# A helical minibinder against the YwpF-like protein

A histidine stood in a loop at one edge of the binding site on the YwpF-like protein, beside strands that mixed leucines with charged side chains. A helical minibinder of 70 residues was modelled against this surface. Every structure and every effect on binding described here was computed, not measured.

Target sequence: MKTFKLISLQVVEEDGLKEIALDDGLIINKEDEYSNWLIEAYTDKSYTRYFSDALDQQKELVVQAVITKKENDPAAFVTRVSSIKELENHISVLLEGSLKRTKSDYAELLLDSLLQSGMEGDVLLNEFKTKMKSKPGLAAVKK

Starting binder: SLLREVLAIVEKLSEKQYRKYAVKFYNRYAGNDDNEEDWEAEYLKVLAKRAINDGMPRSDFIFLLKLLVQ

Each variant was made from, and compared with, the best design so far, called the template.

## Helix 3 and its flanks

The predicted consequence of proline in place of the binder's Asn35 was essentially unchanged binding. Neither residue made steady contact with the target from this loop before helix 3, and the template kept asparagine.

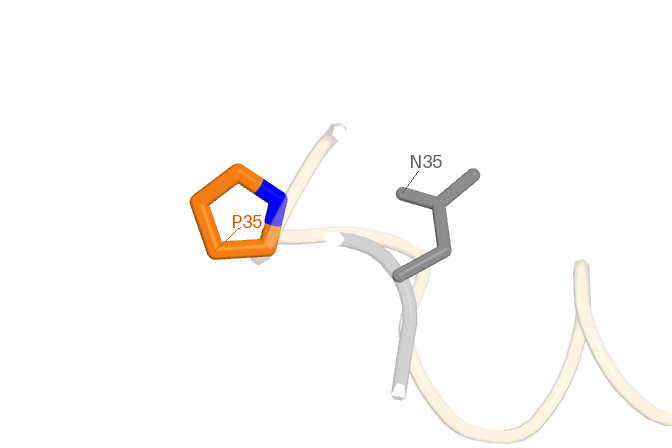
Proline in place of Asn35, with the old side chain gray and the new one orange; target residues, blue in other close-ups, were too distant to draw. Each close-up shows one of several predicted models, with close polar atoms joined by dashes; the text follows the consensus of the predictions, so the two can differ.

With isoleucine in place of Val46 and glutamate in place of both Arg50 and Asp54, predicted binding came out far weaker. Val46 had rested against target Asp24, Arg50 had formed a salt bridge with target Glu40, and Asp54 had hydrogen-bonded to target Tyr42, His90 and the adjoining backbone. The variant could not be placed reliably. Reversing a charge opposite target Glu40 plausibly caused repulsion, but no mutation was isolated.

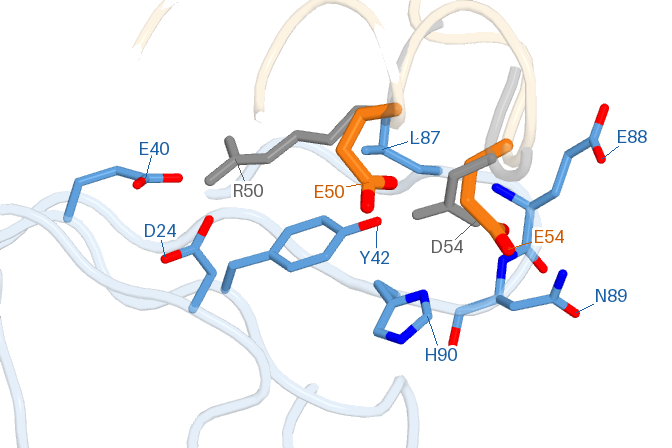
Glutamate in place of Arg50 and Asp54, overlaid on the earlier pose near target Glu40, Tyr42 and His90.

The mutant with phenylalanine in place of Tyr43, serine in place of Asp54 and leucine in place of Phe63 looked like a step backward in the prediction. Tyr43 had touched target Leu26, and Phe63 had covered target Lys85 and Leu94. No dependable complex emerged. Serine was perhaps too short to reproduce the aspartate's hydrogen bonds, though any of the mutations could have contributed.

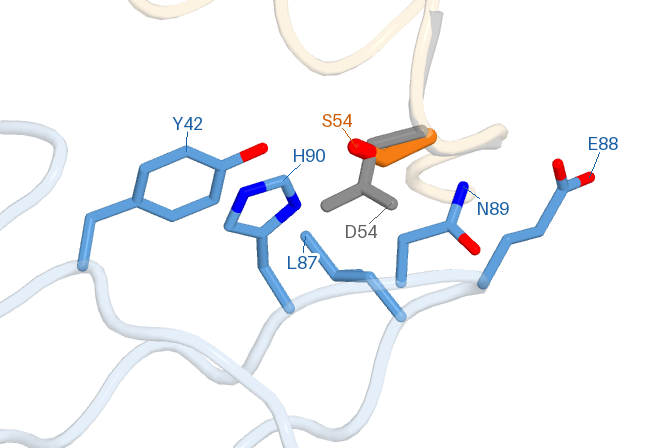
Serine in place of Asp54, overlaid on the earlier pose near target Tyr42 and Leu87 through His90.

As far as predicted binding went, proline in place of Trp39, alanine in place of Leu67 and valine in place of Leu68 were together highly beneficial. Pro39 kept the contact with target Thr3. Ala67 gave up target Leu94 and made a backbone hydrogen bond to target Lys30, while binder Leu64 took up contact with that leucine. Val68 retained target Ile28 but left Leu26. Smaller side chains may have let the helices settle better, although the credit belonged to the set. This variant became the template.

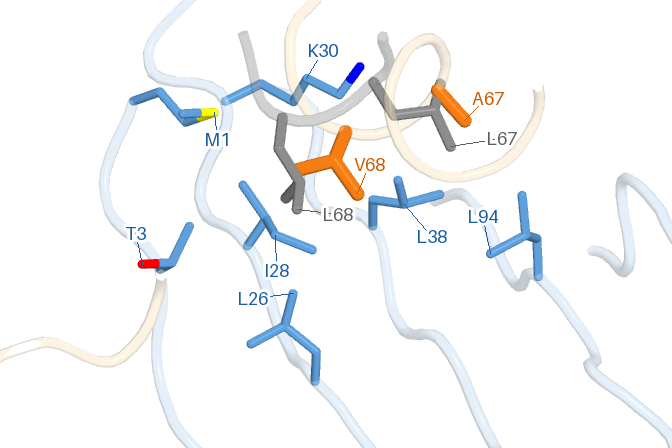
Alanine in place of Leu67 and valine in place of Leu68, near target Leu26, Ile28, Lys30 and Leu94.

## Helix 4 and the surrounding scaffold

What threonine in place of Met56 did to predicted binding was reduce it sharply. From the loop before helix 4, methionine had lain against target Leu87; the variant's placement was uncertain. A short, polar side chain probably could not replace that flexible hydrophobic reach.

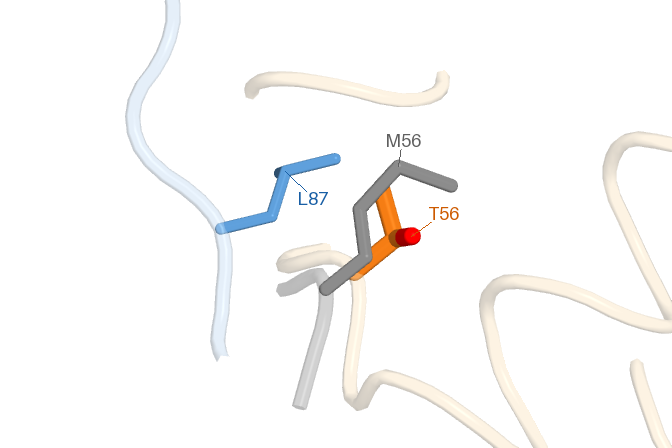
Threonine in place of Met56, beside target Leu87.

If valine stood in place of Ala67, the binder was expected to bind far worse. Valine kept the backbone hydrogen bond to target Lys30 and added contacts with target Leu38 and Leu94, so the contacts did not explain the loss. Its branched side chain, less suited to helices than alanine's, may have fitted poorly among these particular neighbours.

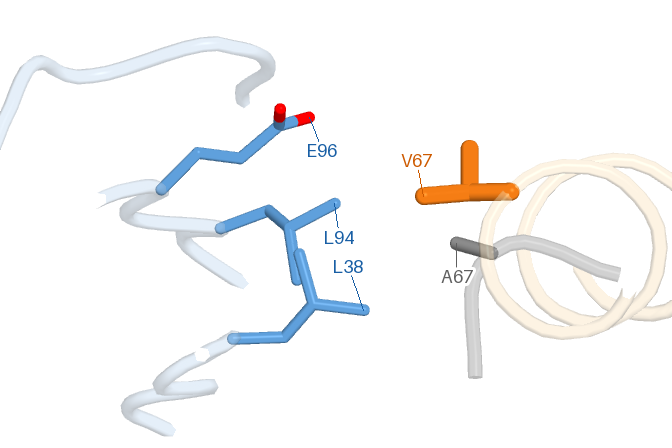
Valine in place of Ala67, near target Leu38, Leu94 and Glu96.

Aspartate in place of Glu5 greatly weakened predicted binding. This helix 1 glutamate had no steady target contact, yet the variant lacked a reliable pose. The interface offered no explanation, though aspartate's lower helix propensity might have unsettled the fold.

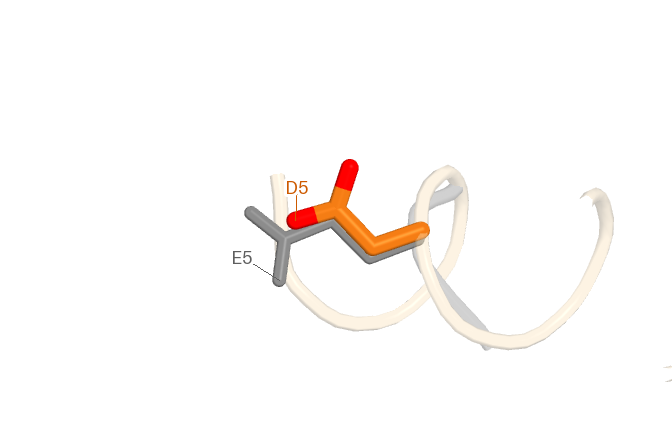
Aspartate in place of Glu5, overlaid on the earlier pose, with no target residue near enough to draw.

With tryptophan in place of Phe63, modelled binding came out weaker than for the template. Both rings touched target Ser83, Lys85 and Leu94. Binder Arg50 gained a salt bridge to target Asp24, and binder Leu64 reached target Glu40, but Asp54 lost its contact with target Leu87 and hydrogen bonds to the backbone of Glu88 and Asn89. The larger ring may have shifted the binder.

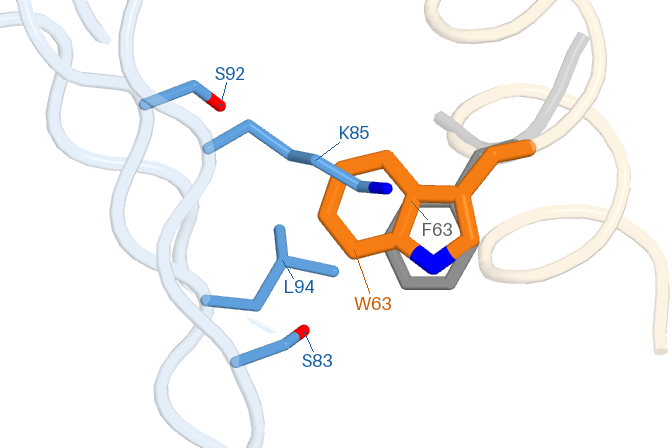
Tryptophan in place of Phe63, near target Ser83, Lys85, Ser92 and Leu94.

## The two ends of helix 3

On the current template, proline in place of Asn35 looked like an improvement in predicted binding. Asparagine had made no steady contact, and proline only grazed target Thr3. Elsewhere, binder Leu3 and Glu40 reached target Met1, and Pro39 reached target Lys2, while Val46, Phe63 and Val68 released target Asp24, Leu94 and Ile28, respectively. Because the same mutation had earlier been neutral, any benefit from stiffening the loop apparently depended on the intervening mutations. Pro35 was carried forward.

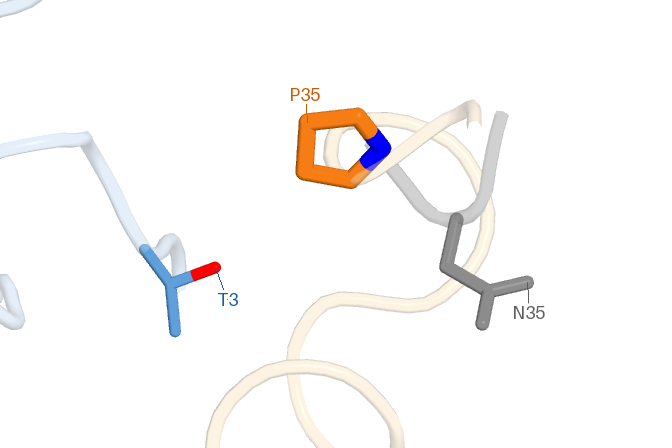
Proline in place of Asn35 near target Thr3, with the old binder overlaid on the new pose.

For predicted binding, alanine in place of Asp54 was severely detrimental. Aspartate had hydrogen-bonded to target Tyr42, His90 and the backbone from Glu88 to His90, despite the like charge of Glu88 nearby. The variant found no convincing pose, probably because a methyl group could not accept the carboxylate's hydrogen bonds.

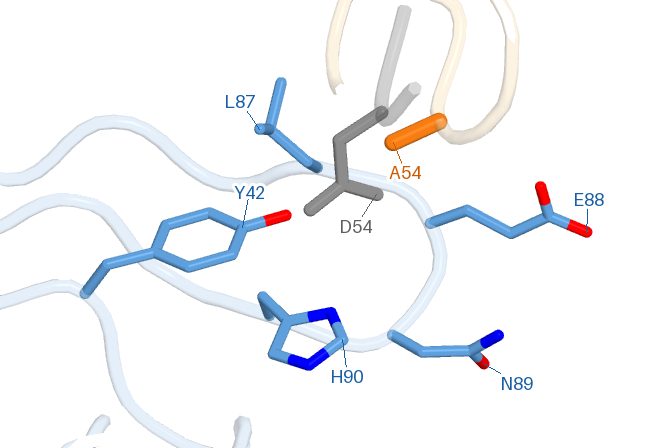
Alanine in place of Asp54, near target Tyr42 and Leu87 through His90.

## Helix 4 against the strands

Tryptophan in place of Phe63, now alongside Pro35, greatly reduced predicted binding. The ring kept target Ser83 and Lys85 and added Leu94, and binder Val68 gained target Ile28 and Lys30. However, binder Glu40 left target Met1, while Lys49 lost its salt bridge and Arg50 its packing with target Asp24. Again, local bulk seemed to cost distant contacts.

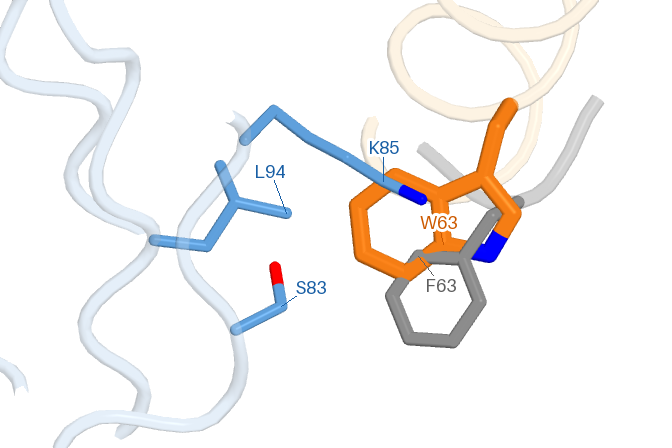
Tryptophan in place of Phe63, near target Ser83, Lys85 and Leu94.

Given histidine in place of Phe63, phenylalanine in place of Leu64 and valine in place of Ala67, the binder was expected to bind about equally well. His63 kept the old ring's contacts and added a hydrogen bond to target Ser83. Phe64 extended from target Leu94 to Lys85 and Ser92, and Val67 again added target Leu38 and Leu94. Valine's earlier cost was perhaps offset by its new neighbours or by the newer template. None of these mutations was kept.

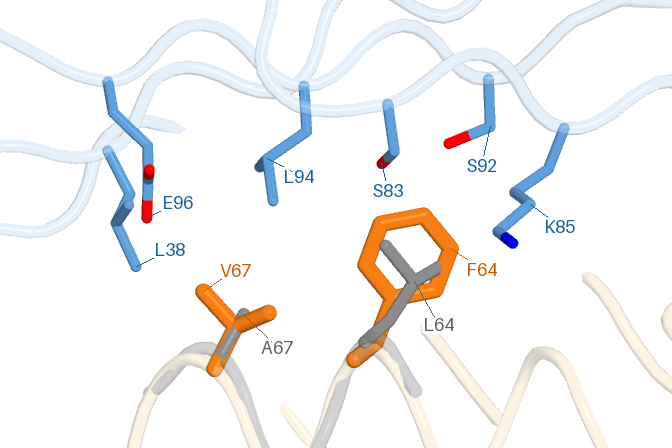
Phenylalanine in place of Leu64 and valine in place of Ala67, near target Leu38, Lys85, Ser92 and Leu94.

## The target's amino terminus and acidic patch

The computed consequence of proline in place of Leu3 was much weaker binding. Leucine had touched target Met1, and the variant could not be positioned with confidence. Proline, lacking a backbone amide hydrogen, may have disturbed helix 1 besides removing that hydrophobic contact.

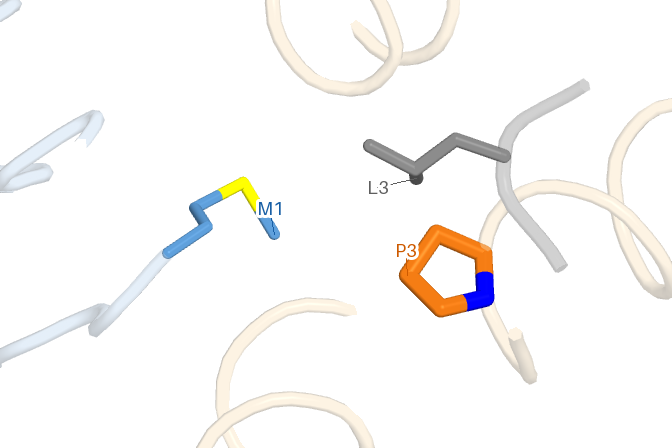
Proline in place of Leu3, beside target Met1.

With methionine in place of Leu3, tryptophan in place of the binder's Glu40 and asparagine in place of Asp54, predicted binding came out far weaker. The first two positions had both contacted target Met1, and no trustworthy pose remained. Losing the Asp54 carboxylate was a plausible cause, consistent with the other replacements there, but was not isolated.

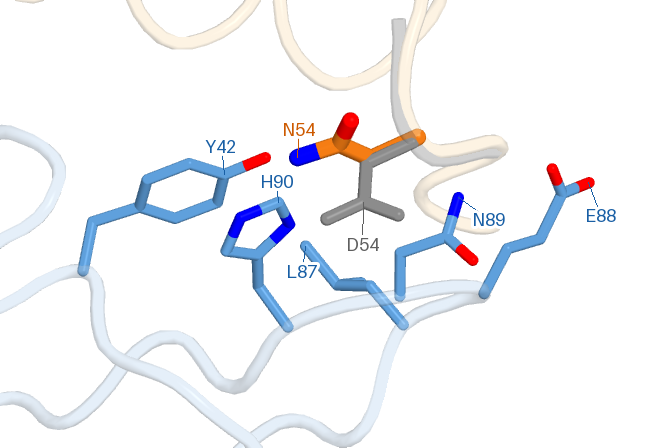
Asparagine in place of Asp54, overlaid on the earlier pose near target Tyr42 and Leu87 through His90.

The mutant with tyrosine in place of Glu42 looked like a step forward in modelled binding. Glutamate had only brushed target Thr3 and Leu26, whereas tyrosine lay against target Lys5, which Pro35 now also reached. An aromatic face along lysine's hydrocarbon stem may have outweighed the loss of the Lys49 salt bridge to target Asp24 and of Asp54's packing against target Tyr42. This variant became the template.

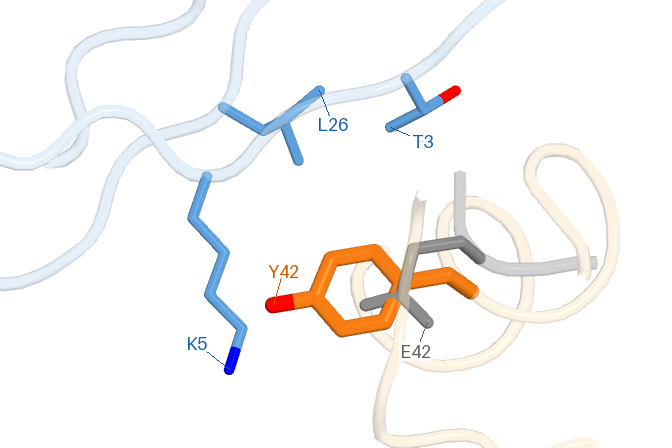
Tyrosine in place of Glu42, near target Thr3, Lys5 and Leu26.

As far as predicted binding went, serine in place of Arg50 with methionine in place of both Asn53 and Gln70 was strongly detrimental. Serine still touched target Tyr42 but lacked arginine's salt bridges to target Asp24 and Glu40. Position 53 still only skimmed target Asn89, and Met70 lost the backbone hydrogen bond to target Lys30. Contacts from binder Glu36 to target Phe4 and Pro39 to target Met1 also vanished, as did Asp54's hydrogen bond to target Tyr42. The missing charge pairs were a likely but unproven cause, and the template stood.

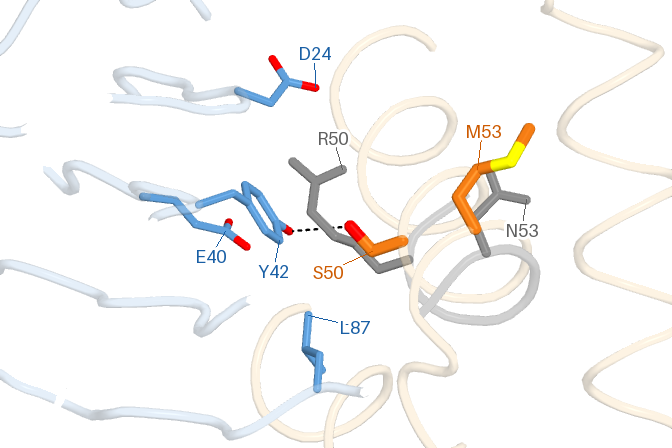
Serine in place of Arg50 and methionine in place of Asn53, near target Asp24, Glu40, Tyr42 and Leu87.

## The whole interface

The best design carried Pro35, Pro39, Tyr42, Ala67 and Val68. Its interface was modelled with confidence, and it was predicted to bind far better than the starting binder.

Final binder: SLLREVLAIVEKLSEKQYRKYAVKFYNRYAGNDDPEEDPEAYYLKVLAKRAINDGMPRSDFIFLLKAVVQ

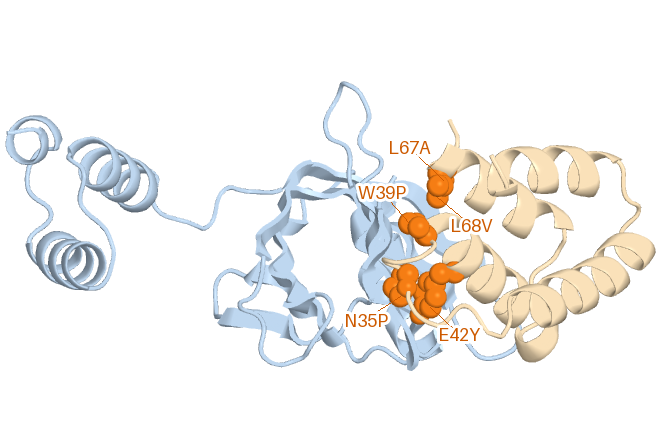
The final complex, with the target pale blue, the binder pale orange and side chains that differ from the start as orange spheres.

The predictions favored aspartate at binder position 54, hydrogen-bonded into the target's His90 loop, with methionine at 56 against target Leu87. They also appeared to favor arginine at 50 facing the target's acidic residues, although it was never changed alone. Along the target's amino-terminal segment they favored leucine at 3, tyrosine at 42 and, once the jointly introduced Pro39, Ala67 and Val68 were present, proline at 35. On helix 4 they preferred a ring of moderate size at 63. They argued against replacing Asp54, against a short polar residue at 56, tryptophan at 63 or valine alone at 67, and against poor helix formers in helix 1, even away from the target.